User: How does a small helical protein grip a surface where exposed hydrophobic side chains lie among arginines and lysine? The target is the UPF0102 protein KDJ68_07730 from Hyphomicrobiales, possibly just one domain of it.

Target: MTRAGDMRDESRQAAEGRGRTAEWKALALLVSKGYRPLARRWRCAAGELDLVVCRSRTLAFVEVKARADPDAAQAAITPRQQRRMATAAQVWLARNPAFAGYNMRFDAVFVVPRRLPRHLPDAFRP

Starting binder: MEEALREARRYLAPDASRRELLEVAEIYAERVEELRAAGDDEESRSEARAFRRFIREIERLARRR

Predicted complex (target, then binder):
């Protein structure tokens, strides 16, 4: 029992580490492209936003997809997750009215081991 | 660019490991290489300098870990 629990704990810790590192790598990619970070791991009652960034007059709400398998990148953001992100984005905007005039966009960043992250602008439209 | 990097600094995790810091620095270093390969105009040089300064800051933080 303890050995099995230790293996599962190590796998969980690795997954959490990959998630945190994936978010930082995604942020670094976005910053390298000129985006300014506004929020990370932002939470509200309606949901969670991985990253909020802006460039020029574009405000992007970014989902970070940490995958060990490049083919898992085909797993699009589900309609349920899209709705949760859209609702959370509206709450964020209500609390940050300086950005009300910006062009809102929903993006994805795919982060896989041993590869540079890949940014997919306009991954879905709510 | 300087403004975006200034803000990016605020979001570095205070408990980031040495390895995590160096992985992030590698992404910025790849951008520097892309700018060098694209040409030698002043805008590209200015951006590359800004990224190099940030990379050095990240590497300095990594040494403290």
């Amino acid at each position: 029992m303890t050995r099995a629990g230790d293996m599962r704990d190590e796998s969980r810790q690795a997954a959490e580490g990959r998630g945190r590192t994936a978010e930082w790598k995604a942020l670094a990619l976005l910053v390298s492209k000129g985006y300014r970070p506004l929020a990370r791991r932002w939470r509200c009652a309606a949901g969670e936003l991985d990253l909020v960034v802006c460039r020029s007059r574009t405000l992007a709400f970014v989902e970070v997809k940490a995958r060990a398998d490049p083919d898992a990148a085909q797993a699009a953001i589900t309609p349920r997750q899209q709705r949760r992100m859209a609702t959370a984005a509206q709450v964020w905007l209500a609390r940050n009215p300086a950005f009300a005039g910006y062009n809102m966009r929903f993006d994805a960043v795919f982060v896989v081991p041993r590869r540079l992250p890949r940014h997919l602008p306009d991954a879905f439209r709510p | 660019m300087e403004e975006a990097l200034r803000e990016a600094r605020r979001y570095l995790a205070p408990d980031a490991s040495r390895r995590e810091l160096l992985e992030v620095a590698e992404i910025y270093a790849e951008r520097v290489e892309e700018l060098r390969a694209a040409g030698d105009d002043e805008e590209s040089r200015s951006e590359a300098r800004a990224f190099r300064r940030f990379i050095r800051e990240i590497e300095r933080l990594a040494r403290r870990r």

Reply: It has to cover nonpolar patches without stranding the charges beside them. Here the binder's first two helices and their connecting loop lie across a target helix and a neighbouring strand. Every structure and binding effect we discuss is computed, not measured.

User: Does the Ala4Glu + Glu30Asp variant lose affinity for the target?

Reply: No, it gains predicted affinity and becomes the running best. In the first helix, Glu4 keeps alanine's contact with target Arg36 and also reaches Tyr35, while binder Glu3 now meets Arg36 too. Asp30, in the second helix, touches target Leu116 as glutamate did. Acids near an arginine make chemical sense, but neither replacement is isolated.

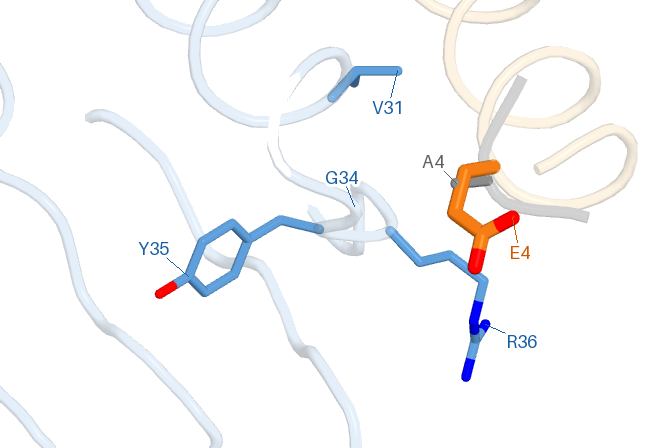
Ala4Glu near target Tyr35 and Arg36, with the old side chain gray, the new one orange and target residues blue. Only one of the repeated predictions is pictured each time, with dashes for its possible hydrogen bonds; some don't hold up in repeat predictions, and the text doesn't count them.

User: Would Arg31Thr leave the binder binding any differently from the running best?

Reply: Yes, far more weakly in the prediction, with no reliable placement on the target. Binder Arg31, in the second helix, rests against target Ser32 and hydrogen-bonds to its backbone. Threonine is probably too short to do that.

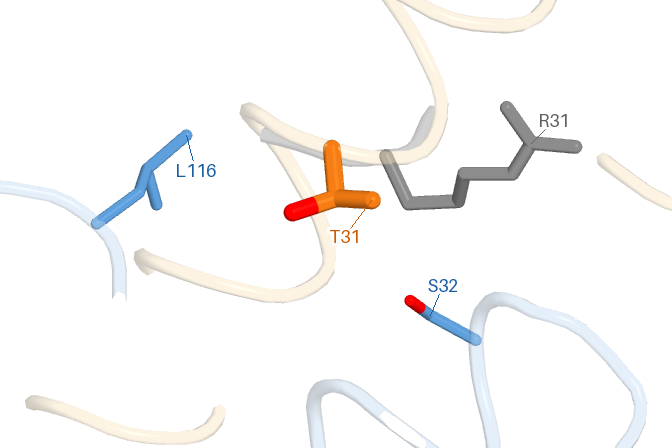
Arg31Thr overlaid on the earlier pose, with target Ser32 and Leu116.

User: What happens to binding if we go with Glu20Tyr?

Reply: Predicted binding gets much weaker, and the complex becomes uncertain. Early in the second helix, Glu20 forms a salt bridge with target Arg20, hydrogen-bonds to Thr21 and touches Trp24. A bulky neutral ring cannot supply that charge pairing, which may explain the loss.

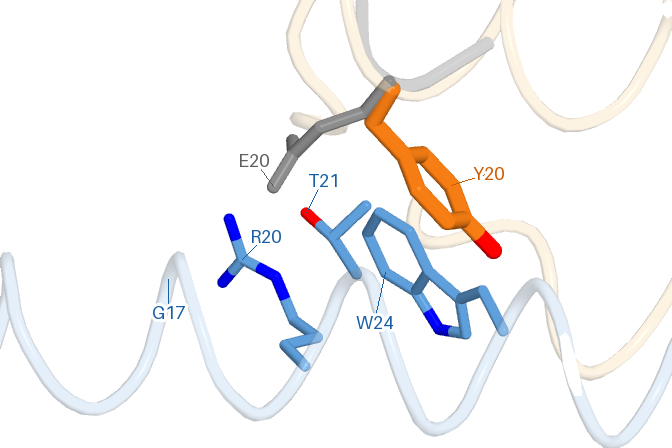
Glu20Tyr overlaid on the earlier pose, with target Arg20, Thr21 and Trp24.

User: If Glu4Leu + Ala16Trp were made, would binding suffer?

Reply: Yes, it is predicted to suffer badly. Leu4 trades target Tyr35 for Gly34 while keeping Arg36, and Trp16, in the loop, touches target Trp24 as alanine did. Binder Glu3 and Leu5 lose target Arg36 and Val31, respectively. The added bulk may shift the first helix, though either replacement could be responsible.

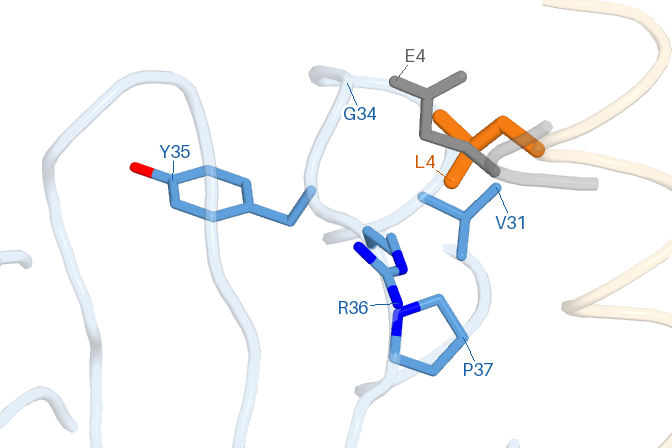
Glu4Leu beside target Gly34, Tyr35 and Arg36.

User: Does the binder bind better with Glu3Asp?

Reply: No, about the same by prediction, so Glu3 stays. Its salt bridge with target Arg36 dwindles to a glancing contact with the shorter aspartate, suggesting that this pairing near the binder's tip contributes little.

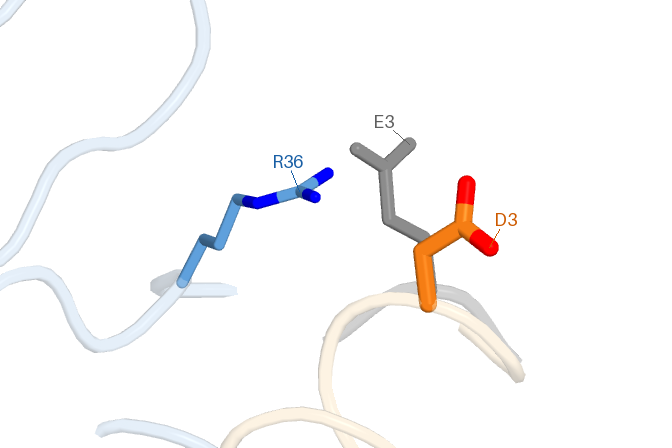
Glu3Asp beside target Arg36.

User: Does the Ala13Val + Asp15Tyr variant lose affinity?

Reply: Yes, much of the predicted affinity is lost, and no dependable pose emerges. Ala13, ending the first helix, sits against target Trp24, and loop residue Asp15 pairs with target Arg20. Crowding the tryptophan or removing the charge could each be costly.

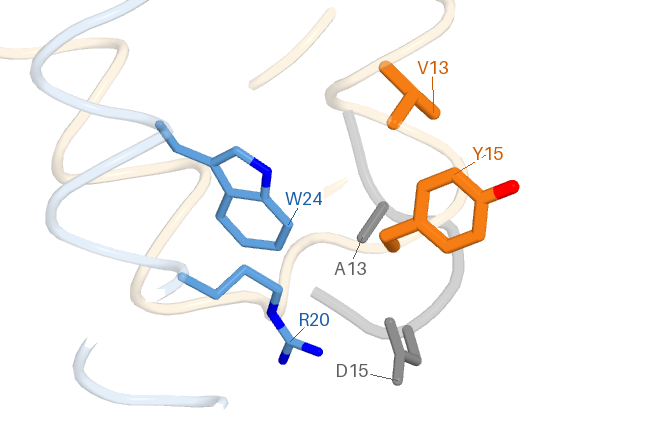
Ala13Val + Asp15Tyr overlaid on the earlier pose, with target Arg20 and Trp24.

User: Would Arg31Gln bind any differently from the running best?

Reply: Yes, far more weakly as modelled, with its position unresolved. Glutamine can donate hydrogen bonds, yet like threonine it does not stand in for arginine at target Ser32. Arginine's reach or charged tip seems to matter.

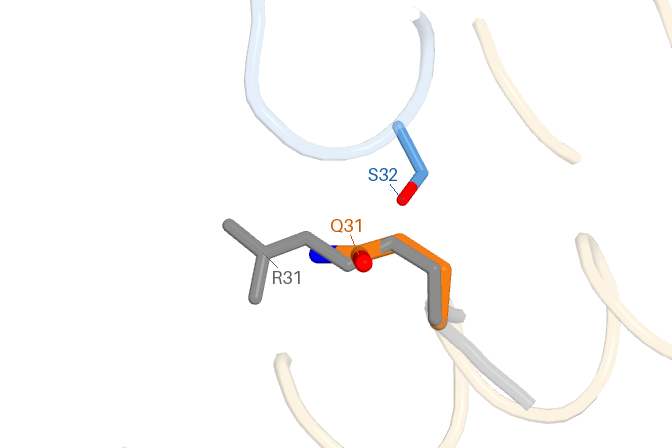
Arg31Gln overlaid on the earlier pose, with target Ser32.

User: What happens if we go with Glu4Arg + Ile27Leu?

Reply: Computed binding gets much weaker, without a trustworthy pose. Arg4 puts a positive charge where glutamate met target Tyr35 and Arg36. Leu27 reshapes a second-helix side chain nestled among target Lys25, Ala28, Leu29 and Pro117. This candidate cannot separate charge repulsion from poor fit.

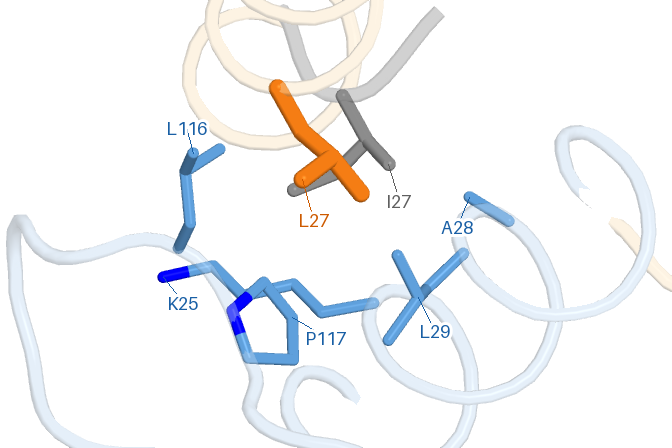
Ile27Leu among target Lys25, Ala28, Leu29 and Pro117.

User: If Ile27Ala were made, would binding suffer?

Reply: Yes, severely in the prediction, and the docking becomes uncertain. A methyl group probably leaves empty most of the space that isoleucine fills between target Ala28, Leu29 and Pro117.

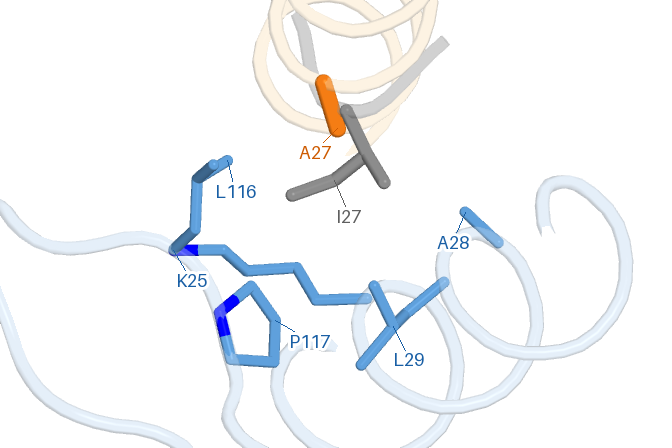
Ile27Ala overlaid on the earlier pose, with target Ala28, Leu29 and Pro117.

User: Does the binder bind better with Glu4Asn?

Reply: Yes, better by prediction, and this is the new running best. Asn4 gives up target Tyr35, keeps Arg36 and hydrogen-bonds to the backbone of Gly34. Its amide can donate to a backbone carbonyl, as a carboxylate cannot, which plausibly explains the gain.

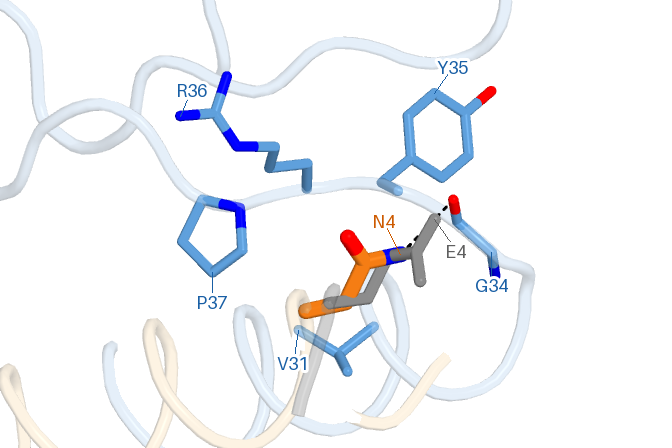
Glu4Asn beside target Gly34, Tyr35 and Arg36.

User: Does the Asp15Pro variant lose affinity?

Reply: Yes, the predicted loss is large. Proline still touches target Arg20, but the salt bridge is gone, and binder Ala13 parts from target Trp24. The missing charge, a stiffened loop or both may be responsible.

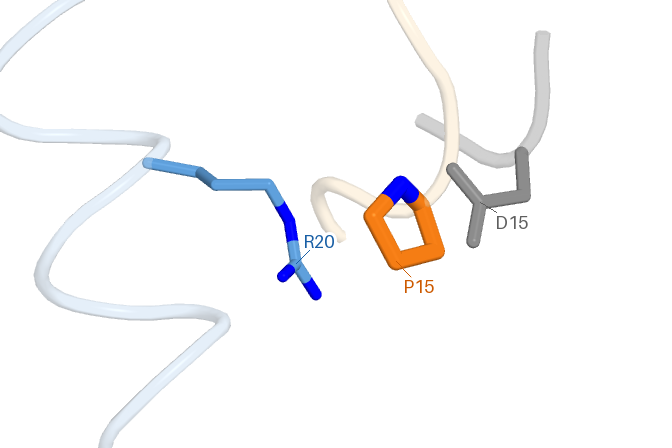
Asp15Pro beside target Arg20.

User: Would Ile27Leu alone bind any differently from the running best?

Reply: Yes, far more weakly in the model. Leucine keeps target Ala28, Leu29 and Pro117 but loses Lys25. Farther off, binder Tyr11 loses a backbone hydrogen bond with target Trp24, and Ala13 loses contact with that residue. Moving one branch of the side chain apparently changes how the binder sits.

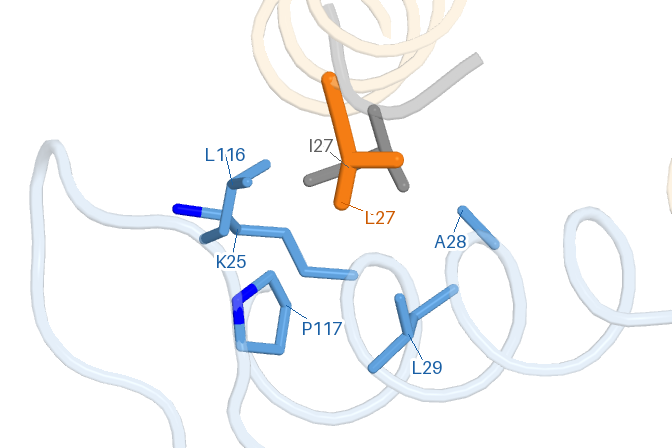
Ile27Leu with target Lys25, Ala28, Leu29 and Pro117.

User: What happens if we go with Ala16Ser + Tyr28Ile + Phe51Ile?

Reply: Predicted binding weakens greatly, and no convincing complex forms. Binder Ala16 touched target Trp24, Tyr28 covered target Ala28 and Val31, and Phe51, from the third helix, met target Ser32. Removing both rings may strip cover from the target helix, but the serine could also contribute.

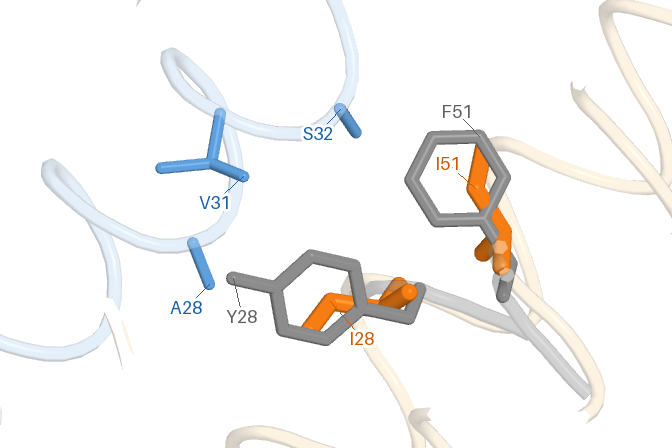
Tyr28Ile + Phe51Ile near target Ala28, Val31 and Ser32.

User: If Glu23Ala were made, would binding suffer?

Reply: No, predicted binding actually improves, giving a new running best. In the second helix, a salt bridge to target Lys25 becomes a simple nonpolar contact. Binder Asp15 gains target Trp24 and a salt bridge with Arg40, while Tyr11 and Ala13 lose some contacts. Exposed salt bridges often earn little, and helix-friendly alanine may let the binder settle more comfortably.

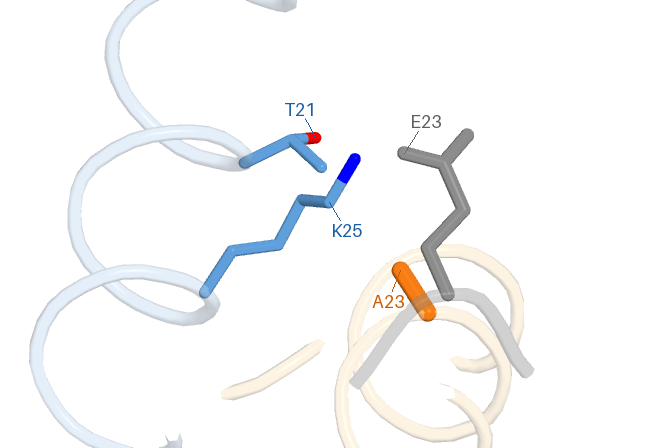
Glu23Ala near target Thr21 and Lys25.

User: Does the binder bind better with Tyr11Ile?

Reply: No, the prediction is about the same, so tyrosine stays. From the first helix, Ile11 retains target Trp24 and Pro37 but gives up Arg40 and the hydrogen bonds to the backbone of Leu38 and Ala39. Nonpolar contact appears sufficient here.

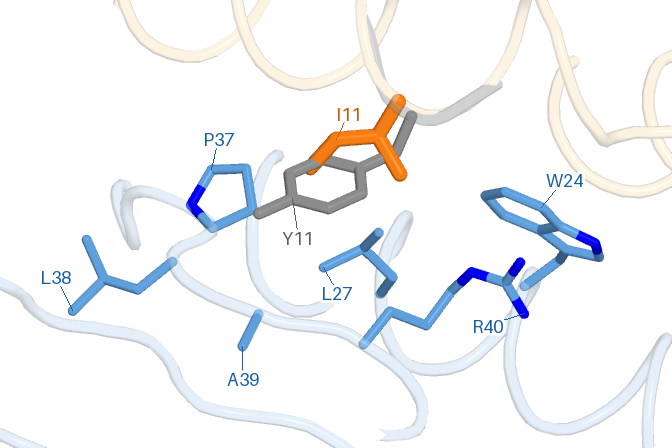
Tyr11Ile with target Trp24, Pro37, Leu38, Ala39 and Arg40.

User: Does the Ile27Met + Phe51Leu variant lose affinity?

Reply: Yes, predicted affinity falls steeply, and the pose is in doubt. Flexible methionine replaces isoleucine against target Ala28, Leu29 and Pro117, and leucine replaces the ring beside target Ser32. This fits the sensitivity of binder position 27, although Phe51Leu may share the blame.

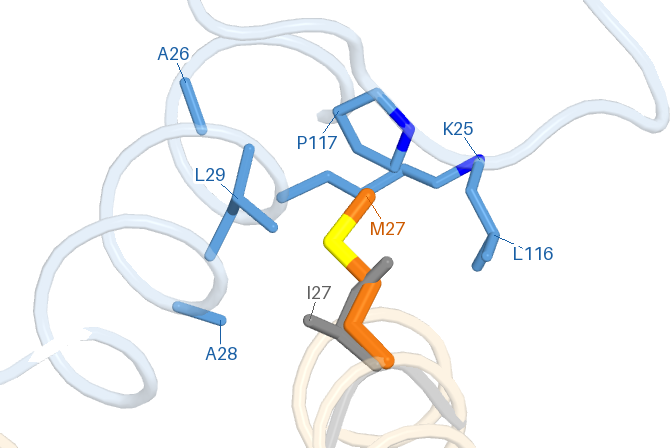
Ile27Met overlaid on the earlier pose, with target Ala28, Leu29 and Pro117.

User: Would Ser17Thr bind any differently from the running best?

Reply: No, essentially no differently as computed, and it is not kept. Either loop residue only grazes target Arg20. New hydrogen bonds from binder Tyr28 and Arg31 to the target helix bring no evident benefit.

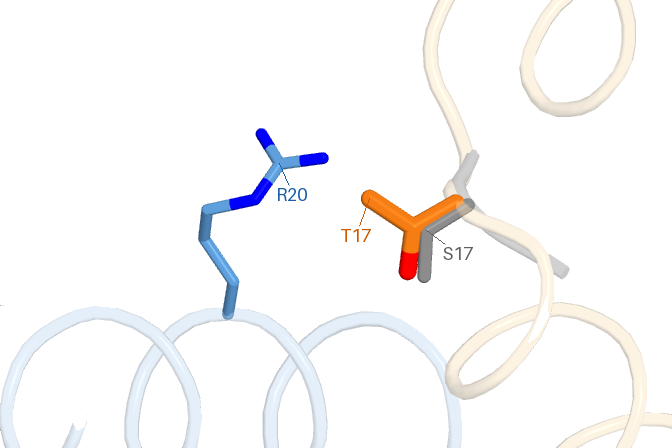
Ser17Thr near target Arg20.

User: What happens if we go with Asn4Glu + Tyr11Met + Tyr28Phe?

Reply: Predicted binding improves, and this becomes the running best. Glu4 exchanges the hydrogen bond to target Gly34 for contact with Tyr35. Met11 lies along target Trp24, Pro37, Leu38 and Ala39 without tyrosine's hydrogen bonds, and Phe28 keeps target Ala28, Val31 and Ser32. Binder Arg31 adds a hydrogen bond to Ser32. Shedding hydroxyls may suit these largely nonpolar patches, but no replacement earns individual credit, and asparagine previously outperformed glutamate at position 4.

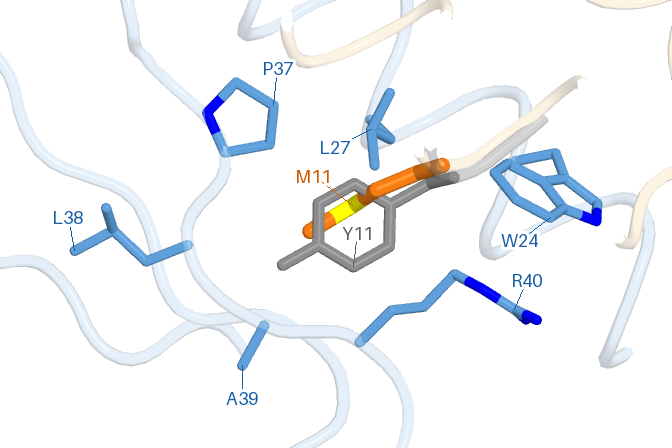
Tyr11Met with target Trp24, Pro37, Leu38 and Ala39.

User: Which design is best overall, and what does this target want?

Reply: That last candidate, predicted to bind far better than the start, with a confidently modelled interface. It carries Ala4Glu + Tyr11Met + Glu23Ala + Tyr28Phe + Glu30Asp.

Final binder: MEEELREARRMLAPDASRRELLAVAEIFADRVEELRAAGDDEESRSEARAFRRFIREIERLARRR

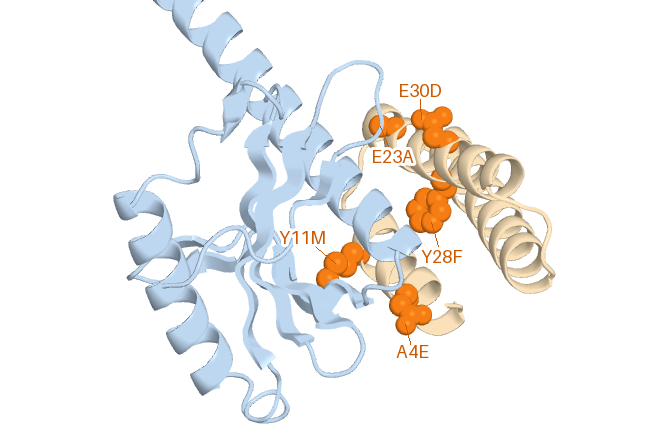
The final complex, with the target pale blue, the binder pale orange and side chains that differ from the start as orange spheres.

The predictions favor a closely fitted nonpolar centre with polar anchors at its edges. The binder's anchors are Arg31 at target Ser32, and acidic Asp15 and Glu20 near target Arg40 and Arg20. At the centre, Ile27 fits against target Ala28, Leu29 and Pro117. Rings at binder positions 28 and 51 and alanines at 13 and 16 look worth keeping, though they were changed only in combinations.

Binder position 11 accepts varied hydrophobic side chains, position 4 suits asparagine or glutamate, and position 23 prefers alanine to glutamate. Positions 3 and 17 tolerate conservative replacements. The predictions argue against shortening Arg31, removing the acids at 15 and 20, or replacing Ile27, even with leucine.